# Reading a nanobody interface with a bacterial coiled coil

The starting design is a 126-residue nanobody, modelled with all three of its CDR loops against the helices of a bacterial coiled coil domain-containing protein.

Target: MSEKEAYEKKLQAQLDEWNSEIDKLKAKADKAEADAQLEYYQQIDALREKQEKSNQKLDELKSASDDAWKDLKTGIDSALDSLGRSLESAKSRFK

Starting nanobody: QVQLVESGGGLVQPGGSLRLSCAASGSIFFLSDTGWYRQAPGKQRELVAHIEKFGLIDYADSVKGRFTISRDNAKNTVYLQMNSLKPEDTAVYYCNEEDKRYDDDSGEPIGPYDSWGQGTQVTVSS

Backbone model:
Amino acid sequence: MSEKEAYEKKLQAQLDEWNSEIDKLKAKADKAEADAQLEYYQQIDALREKQEKSNQKLDELKSASDDAWKDLKTGIDSALDSLGRSLESAKSRFK
Amino acid sequence: QVQLVESGGGLVQPGGSLRLSCAASGSIFFLSDTGWYRQAPGKQRELVAHIEKFGLIDYADSVKGRFTISRDNAKNTVYLQMNSLKPEDTAVYYCNEEDKRYDDDSGEPIGPYDSWGQGTQVTVSS
């Protein structure tokens, strides 16, 4: 397995896990009291924007050649870092 | 405050095995890159094995095929399985955690902000 393929697999697995966690936060927001729901939905919307950007970066990686994919790595790592940190923050706020 | 605690060092014979552990606290572990470095007397600290938060792994040429780095995010722990040990592997082994962050506007890396353990001695001697 090439280094690119290994990186792709790890990123996809991480994104799949985080997608499931976002779904759990959405379910929690749906059950929350009305006065908390607006803030929770706003945070979920922000997470879904970051999720979309991360999916786009993974798609770019999948399309990149073995010779060129490392040029994309900083942007990919940045997008996933942003999503991961935002998700962790949201989890601490959803009581 | 990030704290890293190494364990698992000791004295072993050539050809033996050891498993090093590094437990982290006070950080968002799953968002950090982690690694093992070693320093033999009179030498500079050198990379042994490094595992990125998103799974890329790198090894020093001298340990490839003999050492395996792994991490368990549920336990906030990184491991180094050391097989087929040689006398030249004798060193103090240090755990490292790198908190790489990115500028929200530019996307450029900020840091890394490094944390280090106090080290664990590995001695390979007949």

Numbering runs sequentially along each chain, without an antibody scheme. In CDR1, binder Phe30 and Leu31 rest against target Trp18. In CDR2, binder Phe54 covers target Leu11, Trp18, Asp77 and Leu80, while binder Leu56 meets target Tyr7. In CDR3, binder Tyr102 lies across target Asp77, Ser78 and Asp81. Salt bridges join binder Glu52, Lys53 and Asp99 to target Lys73, Asp81 and Arg85, respectively.

All structures and outcomes here are computed, and none has been confirmed by experiment. Each trial makes one or more swaps in the incumbent, the best design so far, and is judged against it.

## Trial 1: F30Y

What does adding a hydroxyl to this CDR1 ring do?

Result: Predicted binding is improved, and F30Y is carried forward. Binder Tyr30 packs against target Trp18 and Glu88 as phenylalanine does, but also hydrogen-bonds to both. Tyrosine seems to suit a spot offering both a ring surface and polar partners. Binder Leu56 also gains contact with target Glu3 and Trp69.

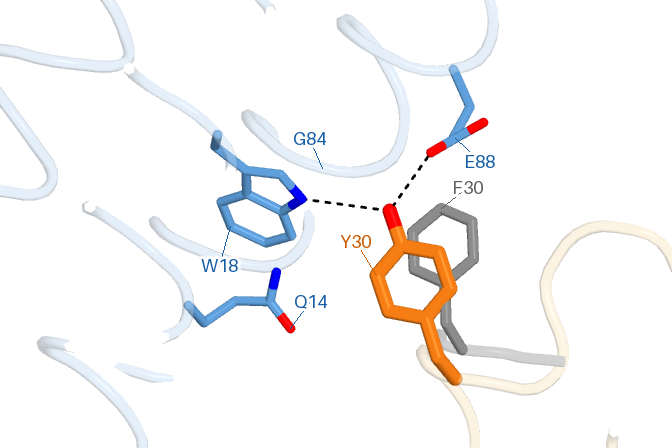
F30Y near target Gln14, Trp18 and Glu88, with the old side chain gray, the new one orange and target residues blue. Throughout, dashed lines are the polar contacts of just the one model drawn; the text follows the consensus of the predictions, so the two can differ.

## Trial 2: F54Y

How does the same swap fare in CDR2?

Result: It is predicted to be advantageous and joins the incumbent. Binder residue 54 keeps target Tyr7, Leu11 and Leu80 as neighbors and trades Asp77 for Gln14. No new hydrogen bond appears. Binder Glu52 is no longer close to the like-charged target Asp77, which may help.

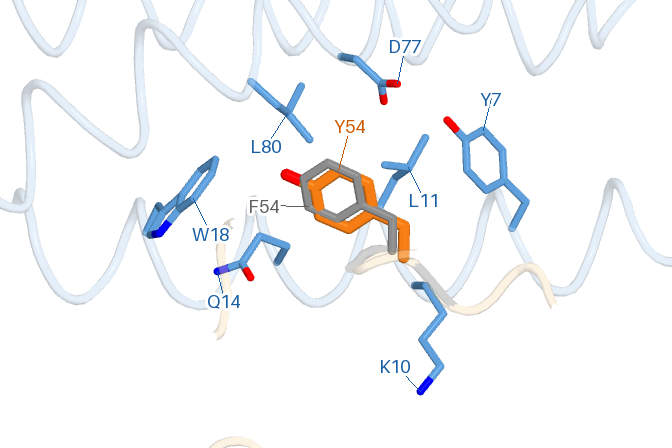
F54Y among target Tyr7, Leu11, Gln14, Asp77 and Leu80.

## Trial 3: Y102N

What if a CDR3 tyrosine becomes the smaller asparagine?

Result: Predicted binding is greatly reduced. Binder Tyr102 hydrogen-bonds to target Asp77 and lies against Asp77, Ser78 and Asp81. The variant has no reliable placement on the target. Asparagine can form hydrogen bonds too, so it probably lacks the necessary reach or surface.

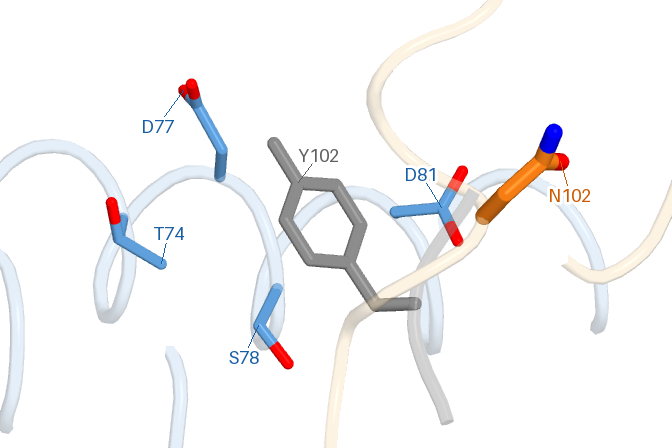
Y102N laid onto the earlier design's pose, beside target Thr74, Asp77, Ser78 and Asp81.

## Trial 4: Y30N, Y54L and R101Q

What follows from one swap in each loop?

Result: The combination is predicted to be severely damaging. Binder Asn30 only grazes target Gln14, losing tyrosine's packing and hydrogen bonds with Trp18 and Glu88. Binder Leu54 keeps the ring's neighbors, and Gln101 stays against target Arg85 without arginine's like charge. Position 30 is the leading suspect, though this trial cannot separate the swaps.

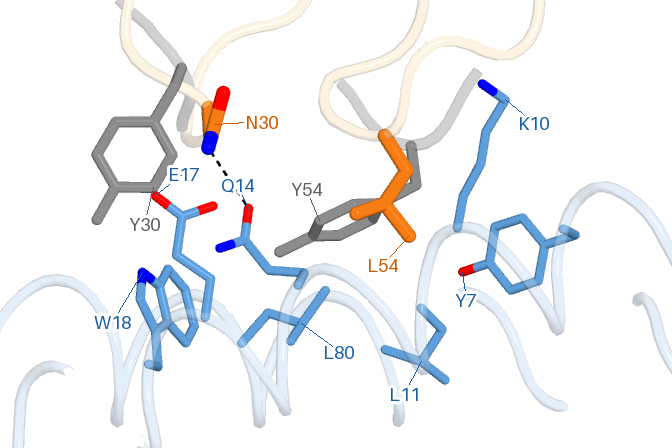
Y54L and Y30N with target Tyr7, Leu11, Gln14, Trp18 and Leu80.

## Trial 5: Y30N

What does this swap do alone?

Result: Predicted binding is again sharply reduced. Binder Asn30 makes no lasting contact, and a new hydrogen bond from the binder's Lys100 backbone to target Arg85 does not compensate. Polarity without the ring appears insufficient beside target Trp18.

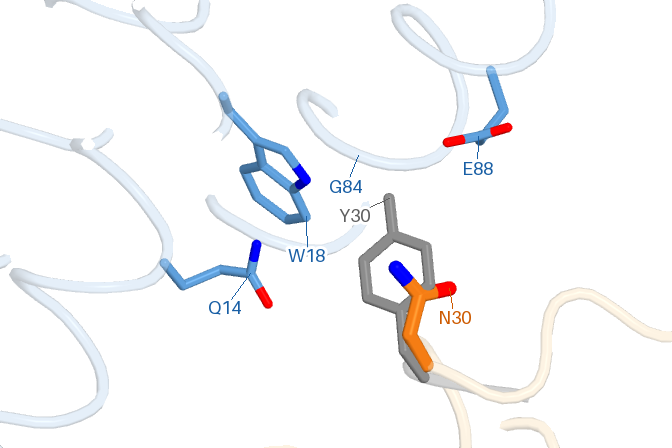
Y30N beside target Gln14, Trp18, Gly84 and Glu88.

## Trial 6: L56F

How does a larger hydrophobic side chain do at this CDR2 position?

Result: The swap is predicted to be damaging. Binder Phe56 touches the same target residues as leucine: Glu3, Tyr7, Trp69 and Lys73. The contacts do not explain the loss, although a rigid ring might fit less comfortably.

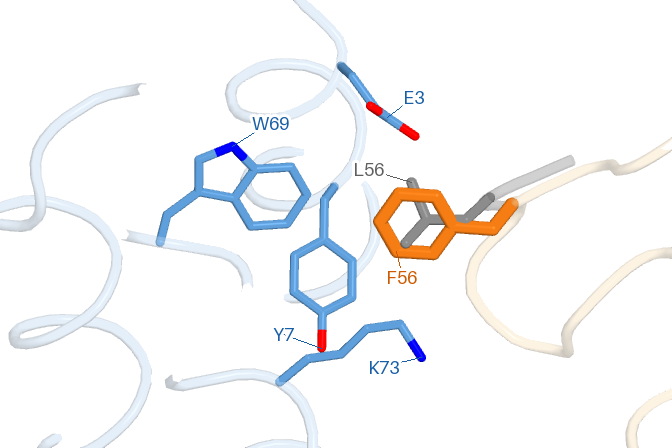
L56F among target Glu3, Tyr7, Trp69 and Lys73.

## Trial 7: D99V

What happens when a CDR3 acid turns hydrophobic?

Result: Predicted binding is reduced by a wide margin. Binder Asp99 forms a salt bridge with target Arg85, which valine merely brushes. Binder Tyr30 also loses its hydrogen bond to target Trp18. Gains elsewhere, including a bridge from binder Lys53 to target Asp81, fall short, suggesting that Arg85 needs its acidic partner.

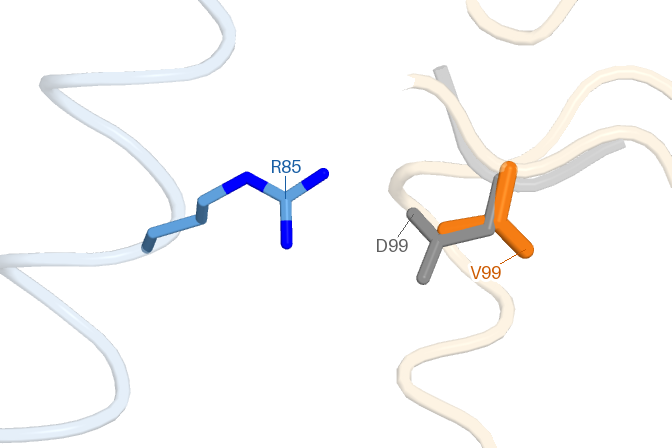
D99V beside target Arg85.

## Trial 8: Y30P, L31I and L56H

How do two CDR1 swaps and one in CDR2 fare together?

Result: They are predicted to be heavily damaging. No dependable pose emerges, so the new contacts cannot be read. Proline removes the ring and hydroxyl that meet target Trp18, isoleucine reshapes the neighboring side chain, and histidine brings polarity near target Tyr7 and Trp69. Any could contribute.

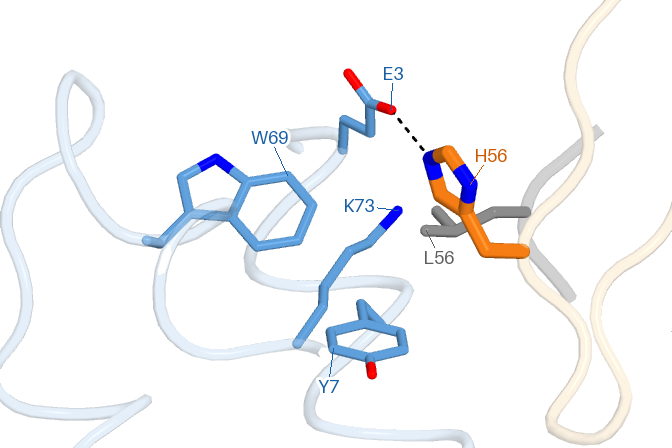
L56H with target Glu3, Tyr7, Trp69 and Lys73.

## Trial 9: L31I

What comes of exchanging leucine for its isomer and nothing else?

Result: Predicted binding is drastically reduced. Binder Leu31 nestles against target Trp18, Gly84 and Arg85, whereas the isoleucine variant cannot be placed with confidence. Glycine leaves the helix backbone exposed, and isoleucine, which branches nearer its own backbone, may not match that surface. This swap alone could account for the previous trial.

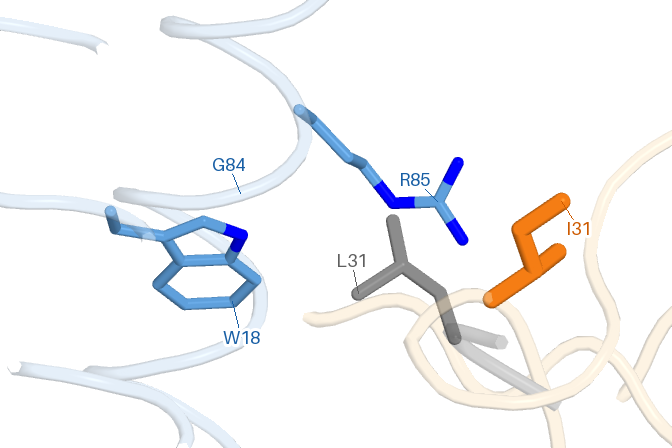
L31I near target Trp18, Gly84 and Arg85.

## Trial 10: Y102S

What if this CDR3 position keeps a hydroxyl on a short side chain?

Result: Serine is predicted to be very damaging. As with asparagine, the binder's placement becomes uncertain. Both results suggest that tyrosine's ring matters, covering the helix and carrying the hydroxyl out to target Asp77.

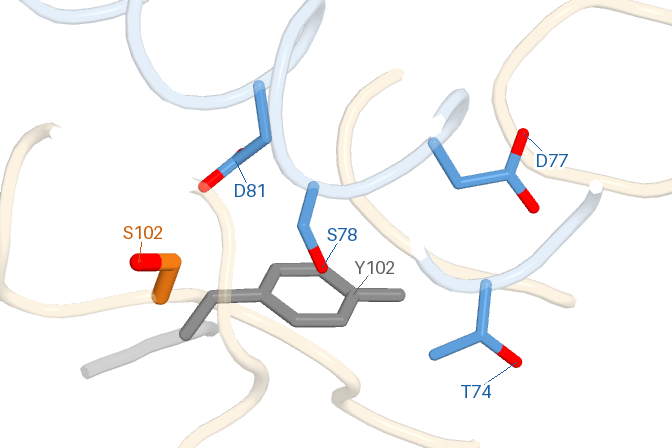
Y102S with target Thr74, Asp77, Ser78 and Asp81.

## Trial 11: K53R, Y54F and G111E

What about arginine at 53, a return to phenylalanine at 54 and glutamate at 111?

Result: Predicted binding is improved, and all three swaps enter the incumbent. Binder Lys53 has no steady contact going into this trial. Arg53 forms salt bridges with target Asp77 and Asp81 and hydrogen-bonds to the Asp77 backbone, despite lying near the like-charged Arg85. Binder Phe54 keeps tyrosine's neighbors, and residue 111 has no lasting contact before or after. Arginine's broad charged group is a plausible cause, but no variant isolates it.

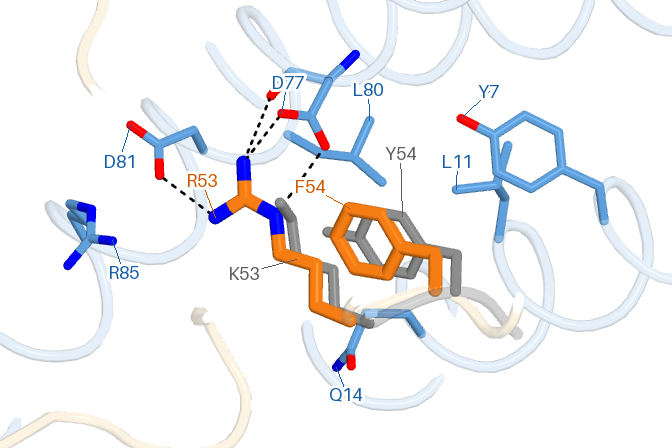
Y54F and K53R with target Tyr7, Leu11, Asp77, Leu80, Asp81 and Arg85.

## Trial 12: K100A

What does trimming a CDR3 lysine to alanine do?

Result: Predicted binding is strongly reduced. Binder Lys100 bridges to target Asp77 in the incumbent, while alanine just skims Asp81 and Arg85. Binder Arg53 loses its own bridge to Asp77, and binder Glu52 now sits near that acid. The lysine may hold a wider charge network together.

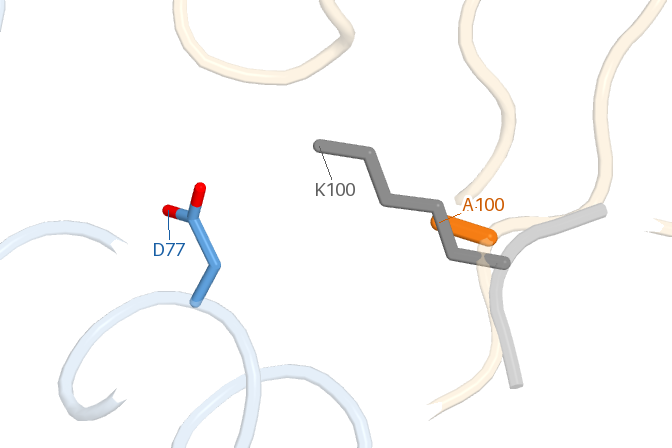
K100A beside target Asp77.

## Trial 13: D99Q, K100Y and Y102A

What happens when three CDR3 positions change at once?

Result: The set is predicted to be highly damaging. Binder Gln99 hydrogen-bonds to target Arg85, and Tyr100 lies against target Asp77 and Asp81, but both original salt bridges are gone. Binder Ala102 scarcely reaches target Ser82. Blame cannot be apportioned, though the losses echo the single swaps at these positions.

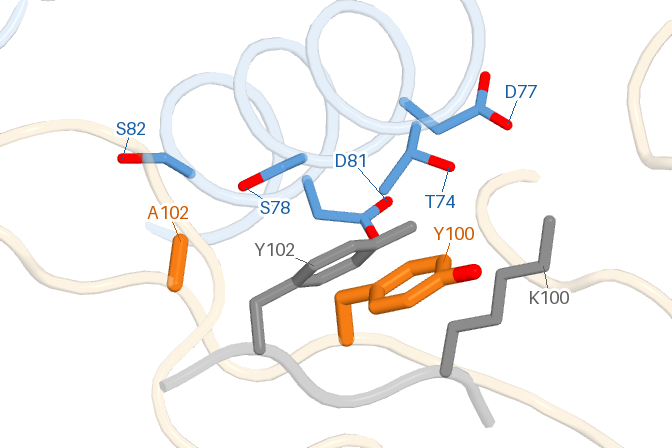
K100Y and Y102A with target Asp77, Ser78, Asp81 and Ser82.

## Trial 14: L31I, E52Q and L56G

How does isoleucine at 31 fare alongside two CDR2 swaps?

Result: Predicted binding is much reduced, with no trustworthy pose. E52Q removes the charge that pairs with target Lys73, and L56G removes the side chain against target Tyr7 and Trp69. Since L31I is so costly alone, little can be concluded about either.

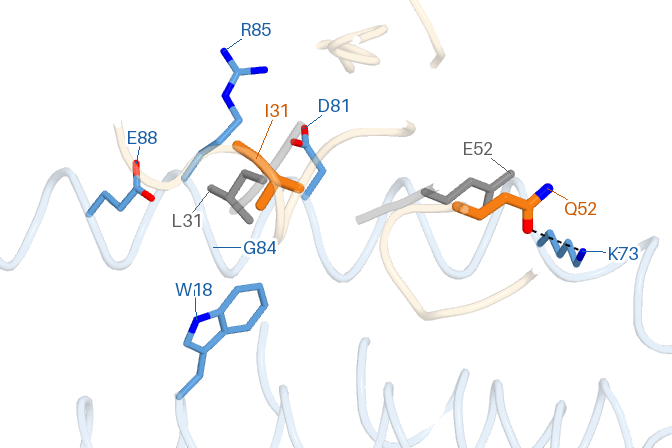
L31I and E52Q with target Trp18, Lys73, Gly84 and Arg85.

## Trial 15: P109Q

What if a CDR3 proline becomes glutamine?

Result: The swap is predicted to be tolerated, leaving the design about level, and the incumbent stays. Binder Pro109 rests on target Thr74, whereas glutamine finds no steady partner. That contact appears dispensable.

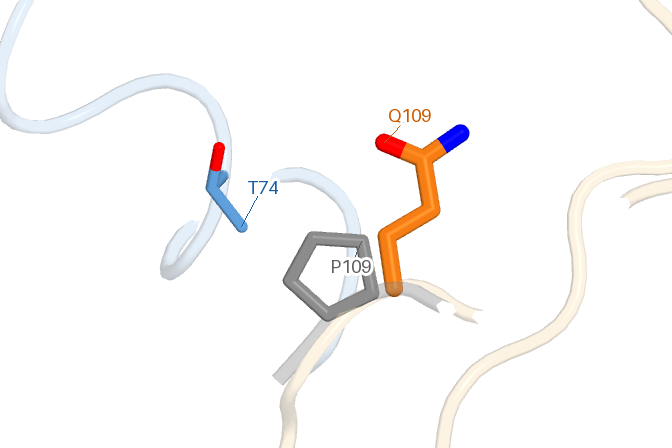
P109Q beside target Thr74.

## Trial 16: P109T

And what about threonine in the same place?

Result: Predicted binding is reduced. Binder Thr109 also leaves target Thr74, but glutamine does so without evident cost. Here binder Arg53 additionally loses its salt bridge to target Asp77, and binder Tyr102 its hydrogen bond to that residue. The branched threonine may disturb the loop and its neighbors.

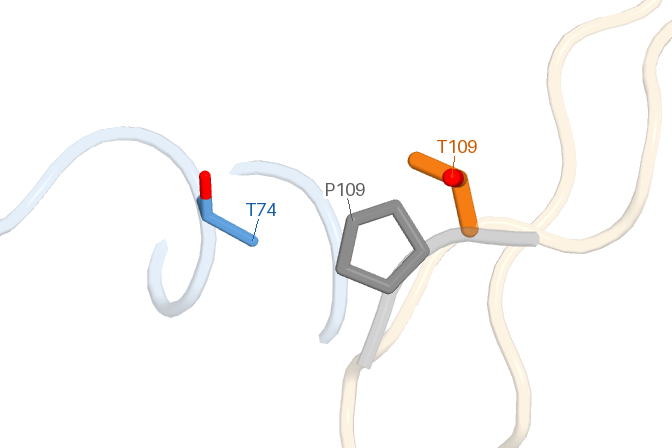
P109T beside target Thr74.

## The final design

The best design overall comes from trial 11. It differs from the start by F30Y, K53R and G111E, with position 54 back at phenylalanine. Its predicted binding is greatly improved over the start, and its interface is modelled with confidence.

Final nanobody: QVQLVESGGGLVQPGGSLRLSCAASGSIFYLSDTGWYRQAPGKQRELVAHIERFGLIDYADSVKGRFTISRDNAKNTVYLQMNSLKPEDTAVYYCNEEDKRYDDDSGEPIEPYDSWGQGTQVTVSS

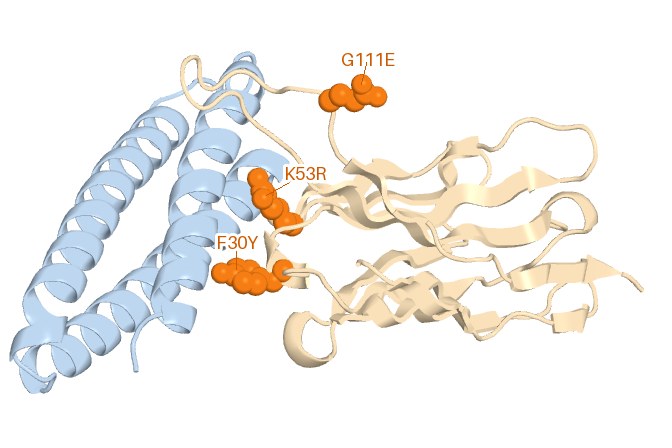
The whole final complex, with the target pale blue, the binder pale orange and side chains that differ from the start as orange spheres.

## What this target wants

Around target Trp18, the predictions favor tyrosine at binder position 30, for its ring and hydrogen bonds, and leucine at 31. Near target Tyr7, both phenylalanine and tyrosine serve at binder position 54, while leucine is preferred to phenylalanine at 56.

Along the target's charged stretch, they favor complementary binder residues: Asp99 opposite target Arg85, and Lys100 and Tyr102 at target Asp77. Binder Arg53, spanning target Asp77 and Asp81, and binder Glu52, facing target Lys73, fit this pattern, although neither is tested alone.

The predictions argue against small polar replacements for binder Tyr30 or Tyr102, isoleucine at 31, and removing the charge at 99 or 100. Binder position 109 is more forgiving, accepting glutamine, though threonine is best avoided.